# Minibinder mutants against a Thermoprotei Clan AA aspartic protease

The target is a Clan AA aspartic protease from Thermoprotei.

Target sequence: MKYKYDENIKPPMPKIVAKIWTPKMGDFELELMVDTGFSGEVLIPYHLYDELKLTLLEVPDKYFGILPVGIPIILHTAITEVSIGELKFKVHVHSHPLISKRLAGRKLLNQLKILLNGPKKELEIL

Starting binder sequence: NNSDEEEKERERQASLKILRKLIARKRREYLRAARDGENSAMPYAIWQAAKILYEGVKHGAKLIII

Structure prediction before any mutation:
Amino acid sequence: MKYKYDENIKPPMPKIVAKIWTPKMGDFELELMVDTGFSGEVLIPYHLYDELKLTLLEVPDKYFGILPVGIPIILHTAITEVSIGELKFKVHVHSHPLISKRLAGRKLLNQLKILLNGPKKELEIL
Amino acid sequence: NNSDEEEKERERQASLKILRKLIARKRREYLRAARDGENSAMPYAIWQAAKILYEGVKHGAKLIII
């Protein structure tokens, strides 16, 4: 599977296309930026998390986040299925009103063999 | 199983280490700002919140780096 970088970001940023199963819409397709600095699996903005009714899939376990400037937050966390092509994963999806990014993090990325082809601005899942 | 429990304990200890470093850093930022007559409210608030998160992680909460 191959995915083009997001060239609207400078420098261009590697991304994947994934489907998240949601109560409101079933499979919902979105782009996730590949971010090895994010230690979780999936992170999305709260307006999207709320609109898709992921609040119905929330778990009782407590998750805290540390934002880039050290600001601590309490994370909303749901468990659902994510598909990347034919690959399927049960993942934690985190969110908070201060979150503006859509990220795929190390707990998901470490389950994949990923080639970053910088000259072609392509990410390949092997 | 035993390897899952060991992994959870390693994650908890790594998270506590991250929070100890954050606590120490924000305490120093607060003390410097307070000494220099600068606004110290934000580093104070982060320092206190990080202590609360530390206790939460000791009791099973998970820490995510964003």

All structures and binding outcomes described here come from computation, and none was measured in an experiment.

## 1. Leu22→Tyr

Leu22, in the binder's first helix, only grazed target Ile66 and Gly70. With tyrosine there, the mutant ranked worse than the starting design, which remained the current lead. It could not be placed reliably on the target, perhaps because the rigid ring fitted this edge of the interface poorly.

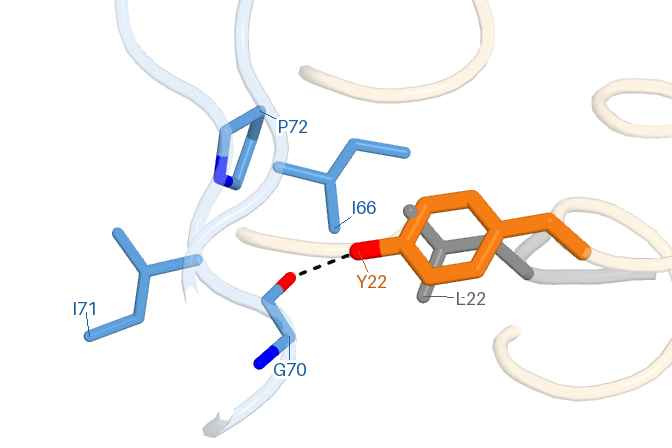
Leu22→Tyr near target Ile66, Gly70, Ile71 and Pro72, with the old side chain gray, the new one orange and target residues blue. Throughout, dashed lines are the polar contacts of just the one model drawn; the discussion ignores those that don't recur across predictions.

## 2. Lys26→Pro, Ala61→Pro

Binder Lys26, in the first helix, brushed target Val69, while Ala61, in the loop before the binder's strand, rested on target Lys62 and Phe64. Predicted binding was greatly reduced, and no dependable complex emerged. Proline lacks a backbone NH and restricts the chain, so it may have distorted the helix, the approach to the strand, or both.

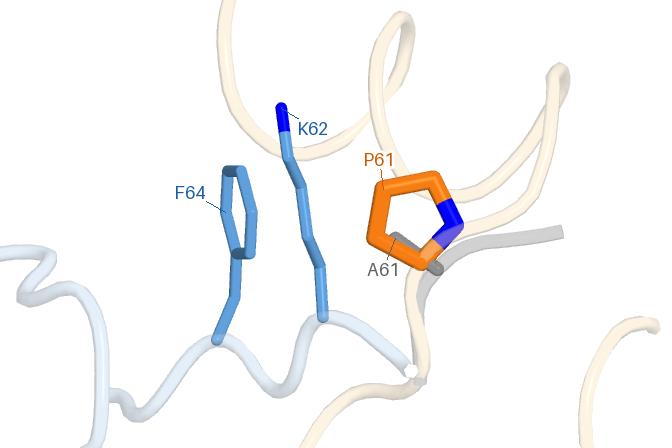
Ala61→Pro beside target Lys62 and Phe64.

## 3. Leu22→Phe

Phenylalanine replaced the binder leucine that lightly touched target Ile66 and Gly70. The mutation was predicted to impair binding. The ring settled against both residues, but binder Leu63 lost contact with target Phe64, suggesting that the extra bulk came at the expense of packing nearby.

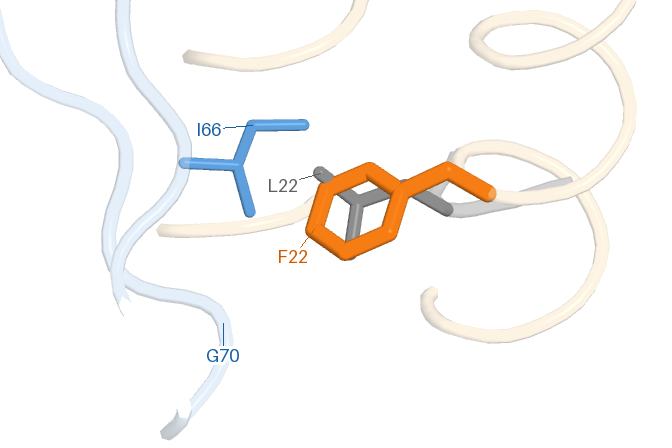
Leu22→Phe beside target Ile66 and Gly70.

## 4. Ile46→Leu, Val57→Met

Both positions lie in the binder's second helix, where Ile46 lay against target Gly70 and Pro72, and Val57 just reached target Phe64. The mutant ranked far worse, and its position on the target was uncertain. Both mutations preserved hydrophobicity, so shape may have been the problem, though neither was tested alone.

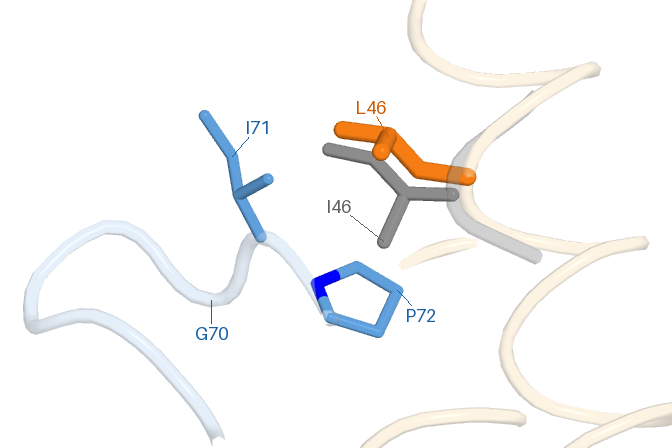
Ile46→Leu near target Gly70, Ile71 and Pro72.

## 5. Ile52→Asp

Ile52, in the binder's second helix, had no persistent contact with the target. Predicted binding improved, and this mutant became the current lead. Asp52 made no steady contact either, but binder Leu22 now packed against target Gly70. A small shift of the helices is possible, although the contacts do not explain how aspartate would cause it.

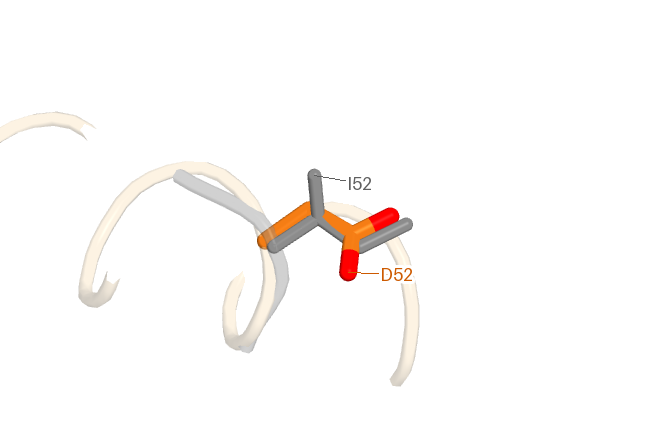
Ile52→Asp, with no target residue close enough to be drawn.

## 6. Leu19→Met, Ala61→Lys, Leu63→Met, Ile65→Glu

Binder Leu19, in the first helix, grazed target Ile66, and Ala61 touched target Lys62 and Phe64. On the binder's strand, Leu63 covered target Phe64 and Ile66, while Ile65 touched target Ser39 and Ile66 and hydrogen-bonded to Ser39 through its backbone.

Together the mutations were predicted to diminish binding sharply, and no trustworthy binding geometry was found. Two charges replaced nonpolar contacts, one beside a target lysine of like charge, which may have been costly. No single mutation could be blamed.

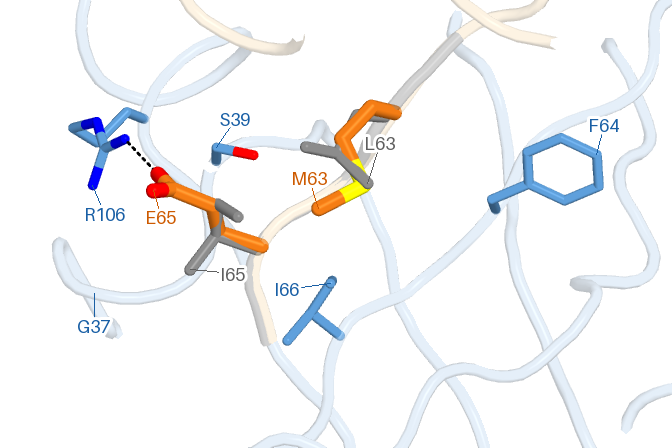
Ile65→Glu and Leu63→Met near target Gly37, Ser39, Phe64, Ile66 and Arg106.

## 7. Ala34→Val, Leu53→Met, Ile64→Val, Ile65→Leu

Binder Ala34, in the first helix, had no steady target contact, and Leu53, in the second, sat on target Phe64 and Pro72. Ile64 reached from the strand to target Phe38, Gly40, Tyr63, Leu75 and His94, and Ile65 lay against target Ser39 and Ile66. This mutant ranked better and took over as the current lead, with all four mutations carried forward.

Val34 stayed clear of the target, and Met53 kept the same partners. Val64 gave up Gly40 and Tyr63, and Leu65 gave up target Ile66, but both retained their backbone hydrogen bonds. Binder Leu22 gained packing on target Ile66, which may have helped, but the source of the improvement was unclear.

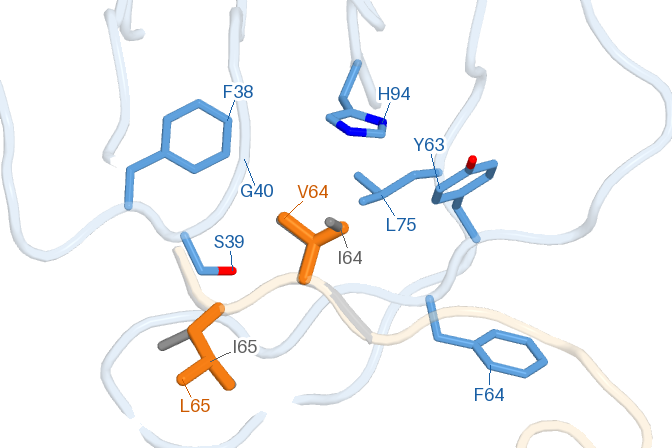
Ile64→Val and Ile65→Leu among target Phe38, Ser39, Gly40, Tyr63, Phe64, Leu75 and His94.

## 8. Leu65→His

Binder Leu65 rested on target Ser39 and was tied to it by backbone hydrogen bonds. Histidine reduced predicted binding. It preserved all these interactions, so the contacts offered no explanation, though a polar ring may suit the site less well than an aliphatic chain.

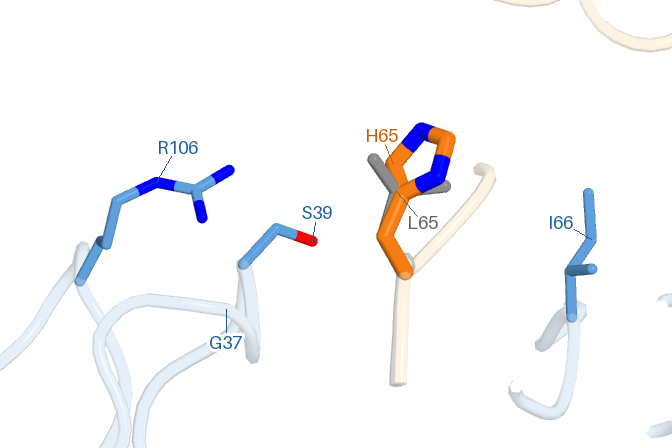
Leu65→His near target Gly37, Ser39, Ile66 and Arg106.

## 9. Leu65→Thr

The same binder leucine, lying against target Ser39, was changed to threonine. Predicted binding was essentially unchanged, and the current lead was kept. Thr65 held the backbone bonds and exchanged packing on Ser39 for a side-chain hydrogen bond, while binder Ile66 lost touch with target Leu75 and Ile99. The gain and losses may have canceled out.

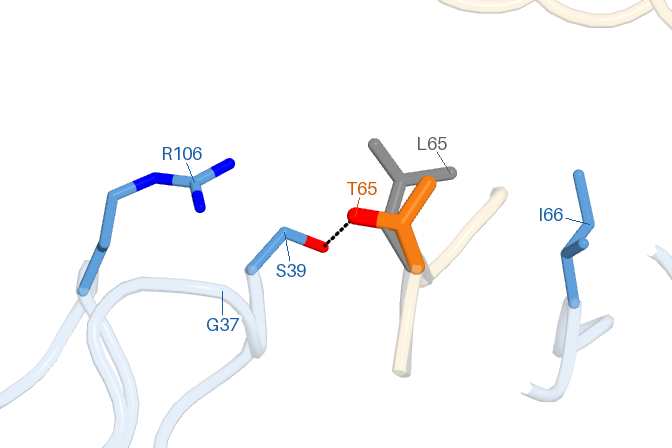
Leu65→Thr near target Gly37, Ser39, Ile66 and Arg106.

## 10. Asp36→Asn

Asp36, in the binder's first helix, formed no lasting contact with the target. The mutant ranked about level with the current lead and was not carried forward. Asn36 also stayed off the target, so the charge here probably mattered little.

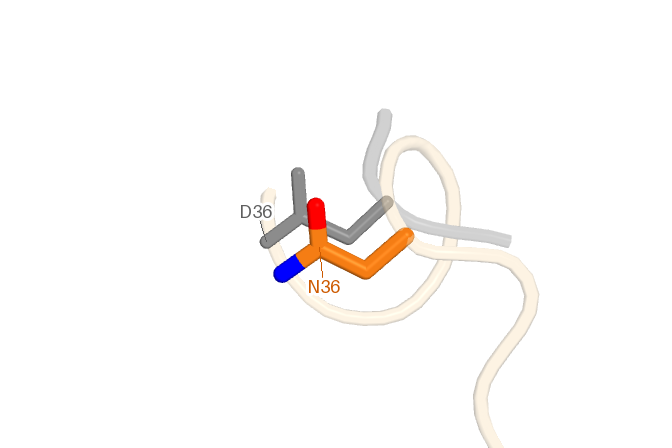
Asp36→Asn, with no target residue near enough to be shown.

## 11. Met53→Ile, Leu63→Ala

Binder Met53 contacted target Phe64 and Pro72, and Leu63 contacted target Phe64 and Ile66. The pair was predicted to impair binding severely, leaving no well-defined complex. Alanine probably removed much of the strand's hydrophobic cover over the target, although a β-branched isoleucine in the helix could also have contributed.

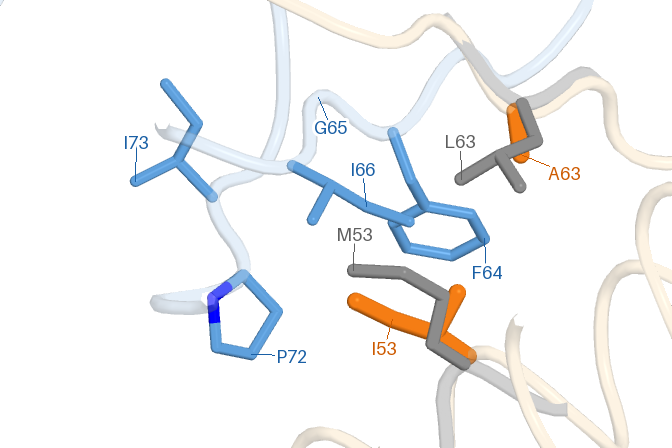
Met53→Ile and Leu63→Ala near target Phe64, Gly65, Ile66, Pro72 and Ile73.

## 12. Val64→Ile, Leu65→Ile

These mutations restored the binder's original strand. Val64 had touched target Phe38, Leu75 and His94, and Leu65 had touched target Ser39. Predicted binding stayed about the same, so the current lead stood. Ile64 regained target Gly40 and Tyr63, and Ile65 regained target Ile66. The added contacts brought no net benefit, suggesting that either aliphatic pair was adequate while the backbone bonds held.

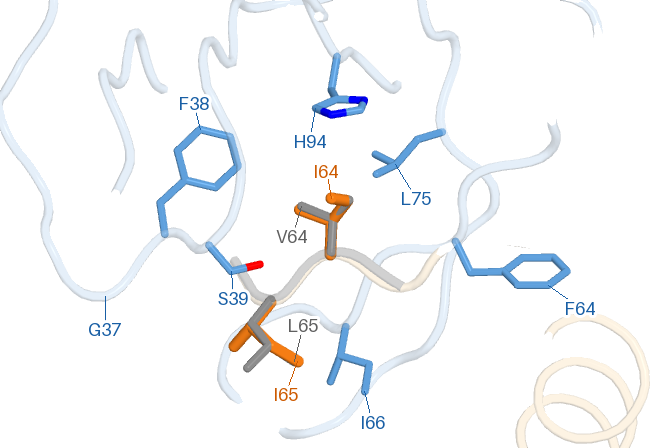
Val64→Ile and Leu65→Ile among target Gly37, Phe38, Ser39, Phe64, Ile66, Leu75 and His94.

## 13. Leu22→Tyr, Ala61→Trp

In the current lead, binder Leu22 packed against target Ile66 and Gly70, and Ala61 against target Lys62 and Phe64. The double mutant ranked far worse.

Both rings kept those partners, Tyr22 added a hydrogen bond to the Gly70 backbone, and binder Met53 reached target Ile66. However, binder Lys26 lost its hydrogen bond to the target Val69 backbone, and Leu63 came off target Phe64, as it had with Phe22. The larger side chains probably displaced their neighbors, but the tryptophan's share was not isolated.

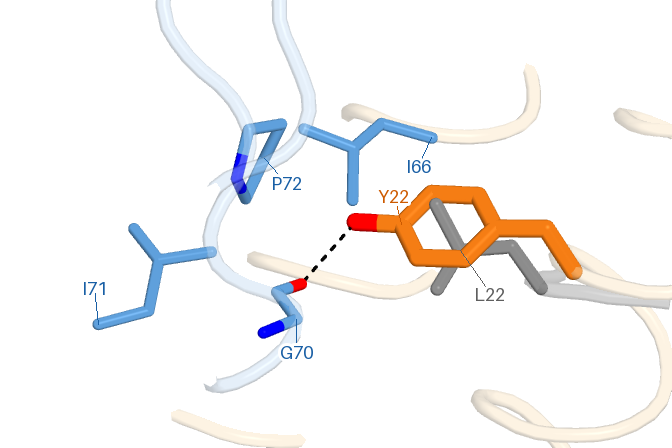
Leu22→Tyr beside target Ile66, Gly70, Ile71 and Pro72.

## 14. Leu22→Lys, Met53→Ala, Leu63→Ala, Ile66→Val

Binder Leu22, Met53 and Leu63 together covered target Phe64, Ile66, Gly70 and Pro72. The binder's own Ile66, at its C-terminus, nestled among target Phe38, Leu43, Leu67, Leu75 and Ile99. Predicted binding was much reduced, and the model could not settle on an arrangement. Shortening three hydrophobic side chains and replacing another with a charged one probably removed too much packing, though the individual effects could not be separated.

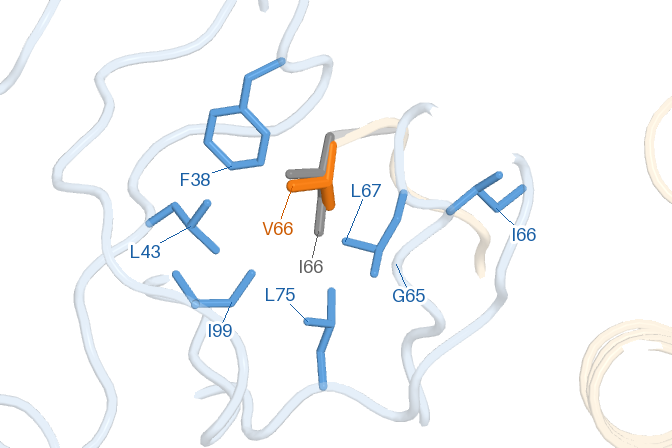
Binder Ile66→Val among target Phe38, Leu43, Gly65, Ile66, Leu67, Leu75 and Ile99.

## 15. Met53→Ala, Val64→Ile

Binder Met53 lay on target Phe64 and Pro72, and Val64 on target Phe38, Leu75 and His94. The combination was predicted to boost binding and became the current lead.

Ala53 kept only Phe64, while Ile64 added target Gly40 and Tyr63. Binder Ile46 moved from target Pro72 to Ile71, Ala49 gained Pro72, and Leu65 reached target Ile66, although binder Ile66 lost target Leu75. The smaller residue at 53 may have let the helix reseat as isoleucine filled its pocket more fully, but neither mutation was tested alone.

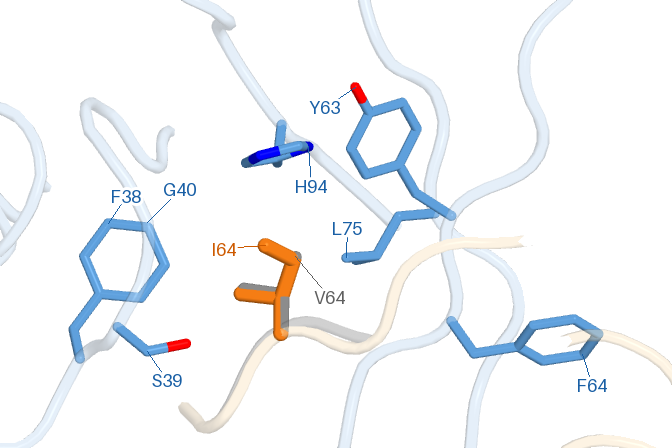
Val64→Ile among target Phe38, Ser39, Gly40, Tyr63, Phe64, Leu75 and His94.

## 16. Leu22→Glu, Ile66→Met

Binder Leu22 sat against target Ile66 and Gly70, and binder Ile66 against target Phe38, Leu43 and Leu67. This mutant ranked far worse than the current lead.

Glu22 retained only a faint contact with Gly70. Met66 kept the backbone pairing and added target Gly65, Ile66, Ile73, Leu75 and Ile99, but left Phe38, and binder Leu65 lost target Ile66. A charge beside a nonpolar patch was a plausible cause, though methionine's fit may also have been poor despite its wider reach.

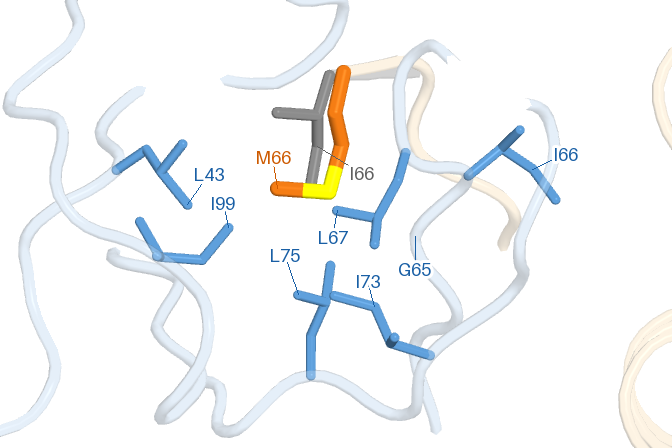
Binder Ile66→Met among target Leu43, Gly65, Ile66, Leu67, Ile73, Leu75 and Ile99.

## Best design and what the target wants

Mutant 15 was the best overall and ranked far better than the start, with a confidently predicted interface. Its net mutations were Ala34→Val, Ile52→Asp, Leu53→Ala and Ile65→Leu.

Final binder sequence: NNSDEEEKERERQASLKILRKLIARKRREYLRAVRDGENSAMPYAIWQAAKDAYEGVKHGAKLILI

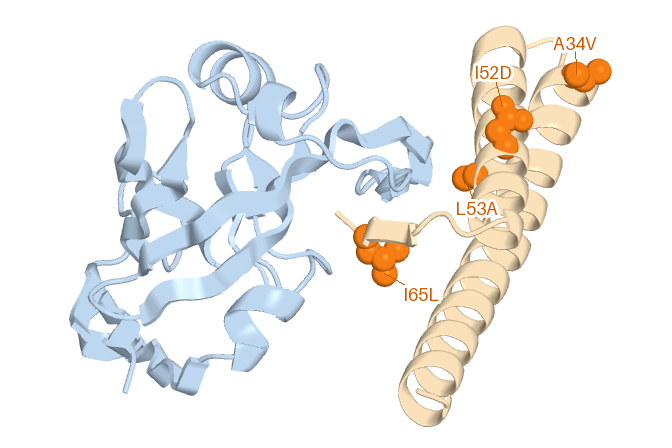
The final complex, with the target pale blue, the binder pale orange and side chains that differ from the start as orange spheres.

The predictions favor a binder whose C-terminal residues 62–66 pair through their backbone with target Lys62, Phe64, Ile66 and Ser39. Along this stretch they favor leucine at 63 over target Phe64 and Ile66, isoleucine or valine at 64 toward Phe38, Leu75 and His94, and isoleucine at 66 among Phe38, Leu43 and Leu67. Position 65 accepted leucine, isoleucine or threonine.

On the binder's helices, the preferred arrangement has Leu22, Ile46 and Ala49 covering target Ile66 and Gly70–Pro72, with small Ala53 and loop residue Ala61 against target Phe64. Binder Lys26 hydrogen-bonds to the target Val69 backbone, and Glu11 forms a salt bridge with target Lys107. Aspartate is favored over isoleucine at 52, despite lacking steady target contact.

The predictions argue most clearly against aromatic rings at binder position 22 and histidine at 65. Charges at 22, prolines at 26 and 61, large residues at 61, alanine at 63 and replacements for Ile66 also merit caution, though each appeared only alongside other mutations.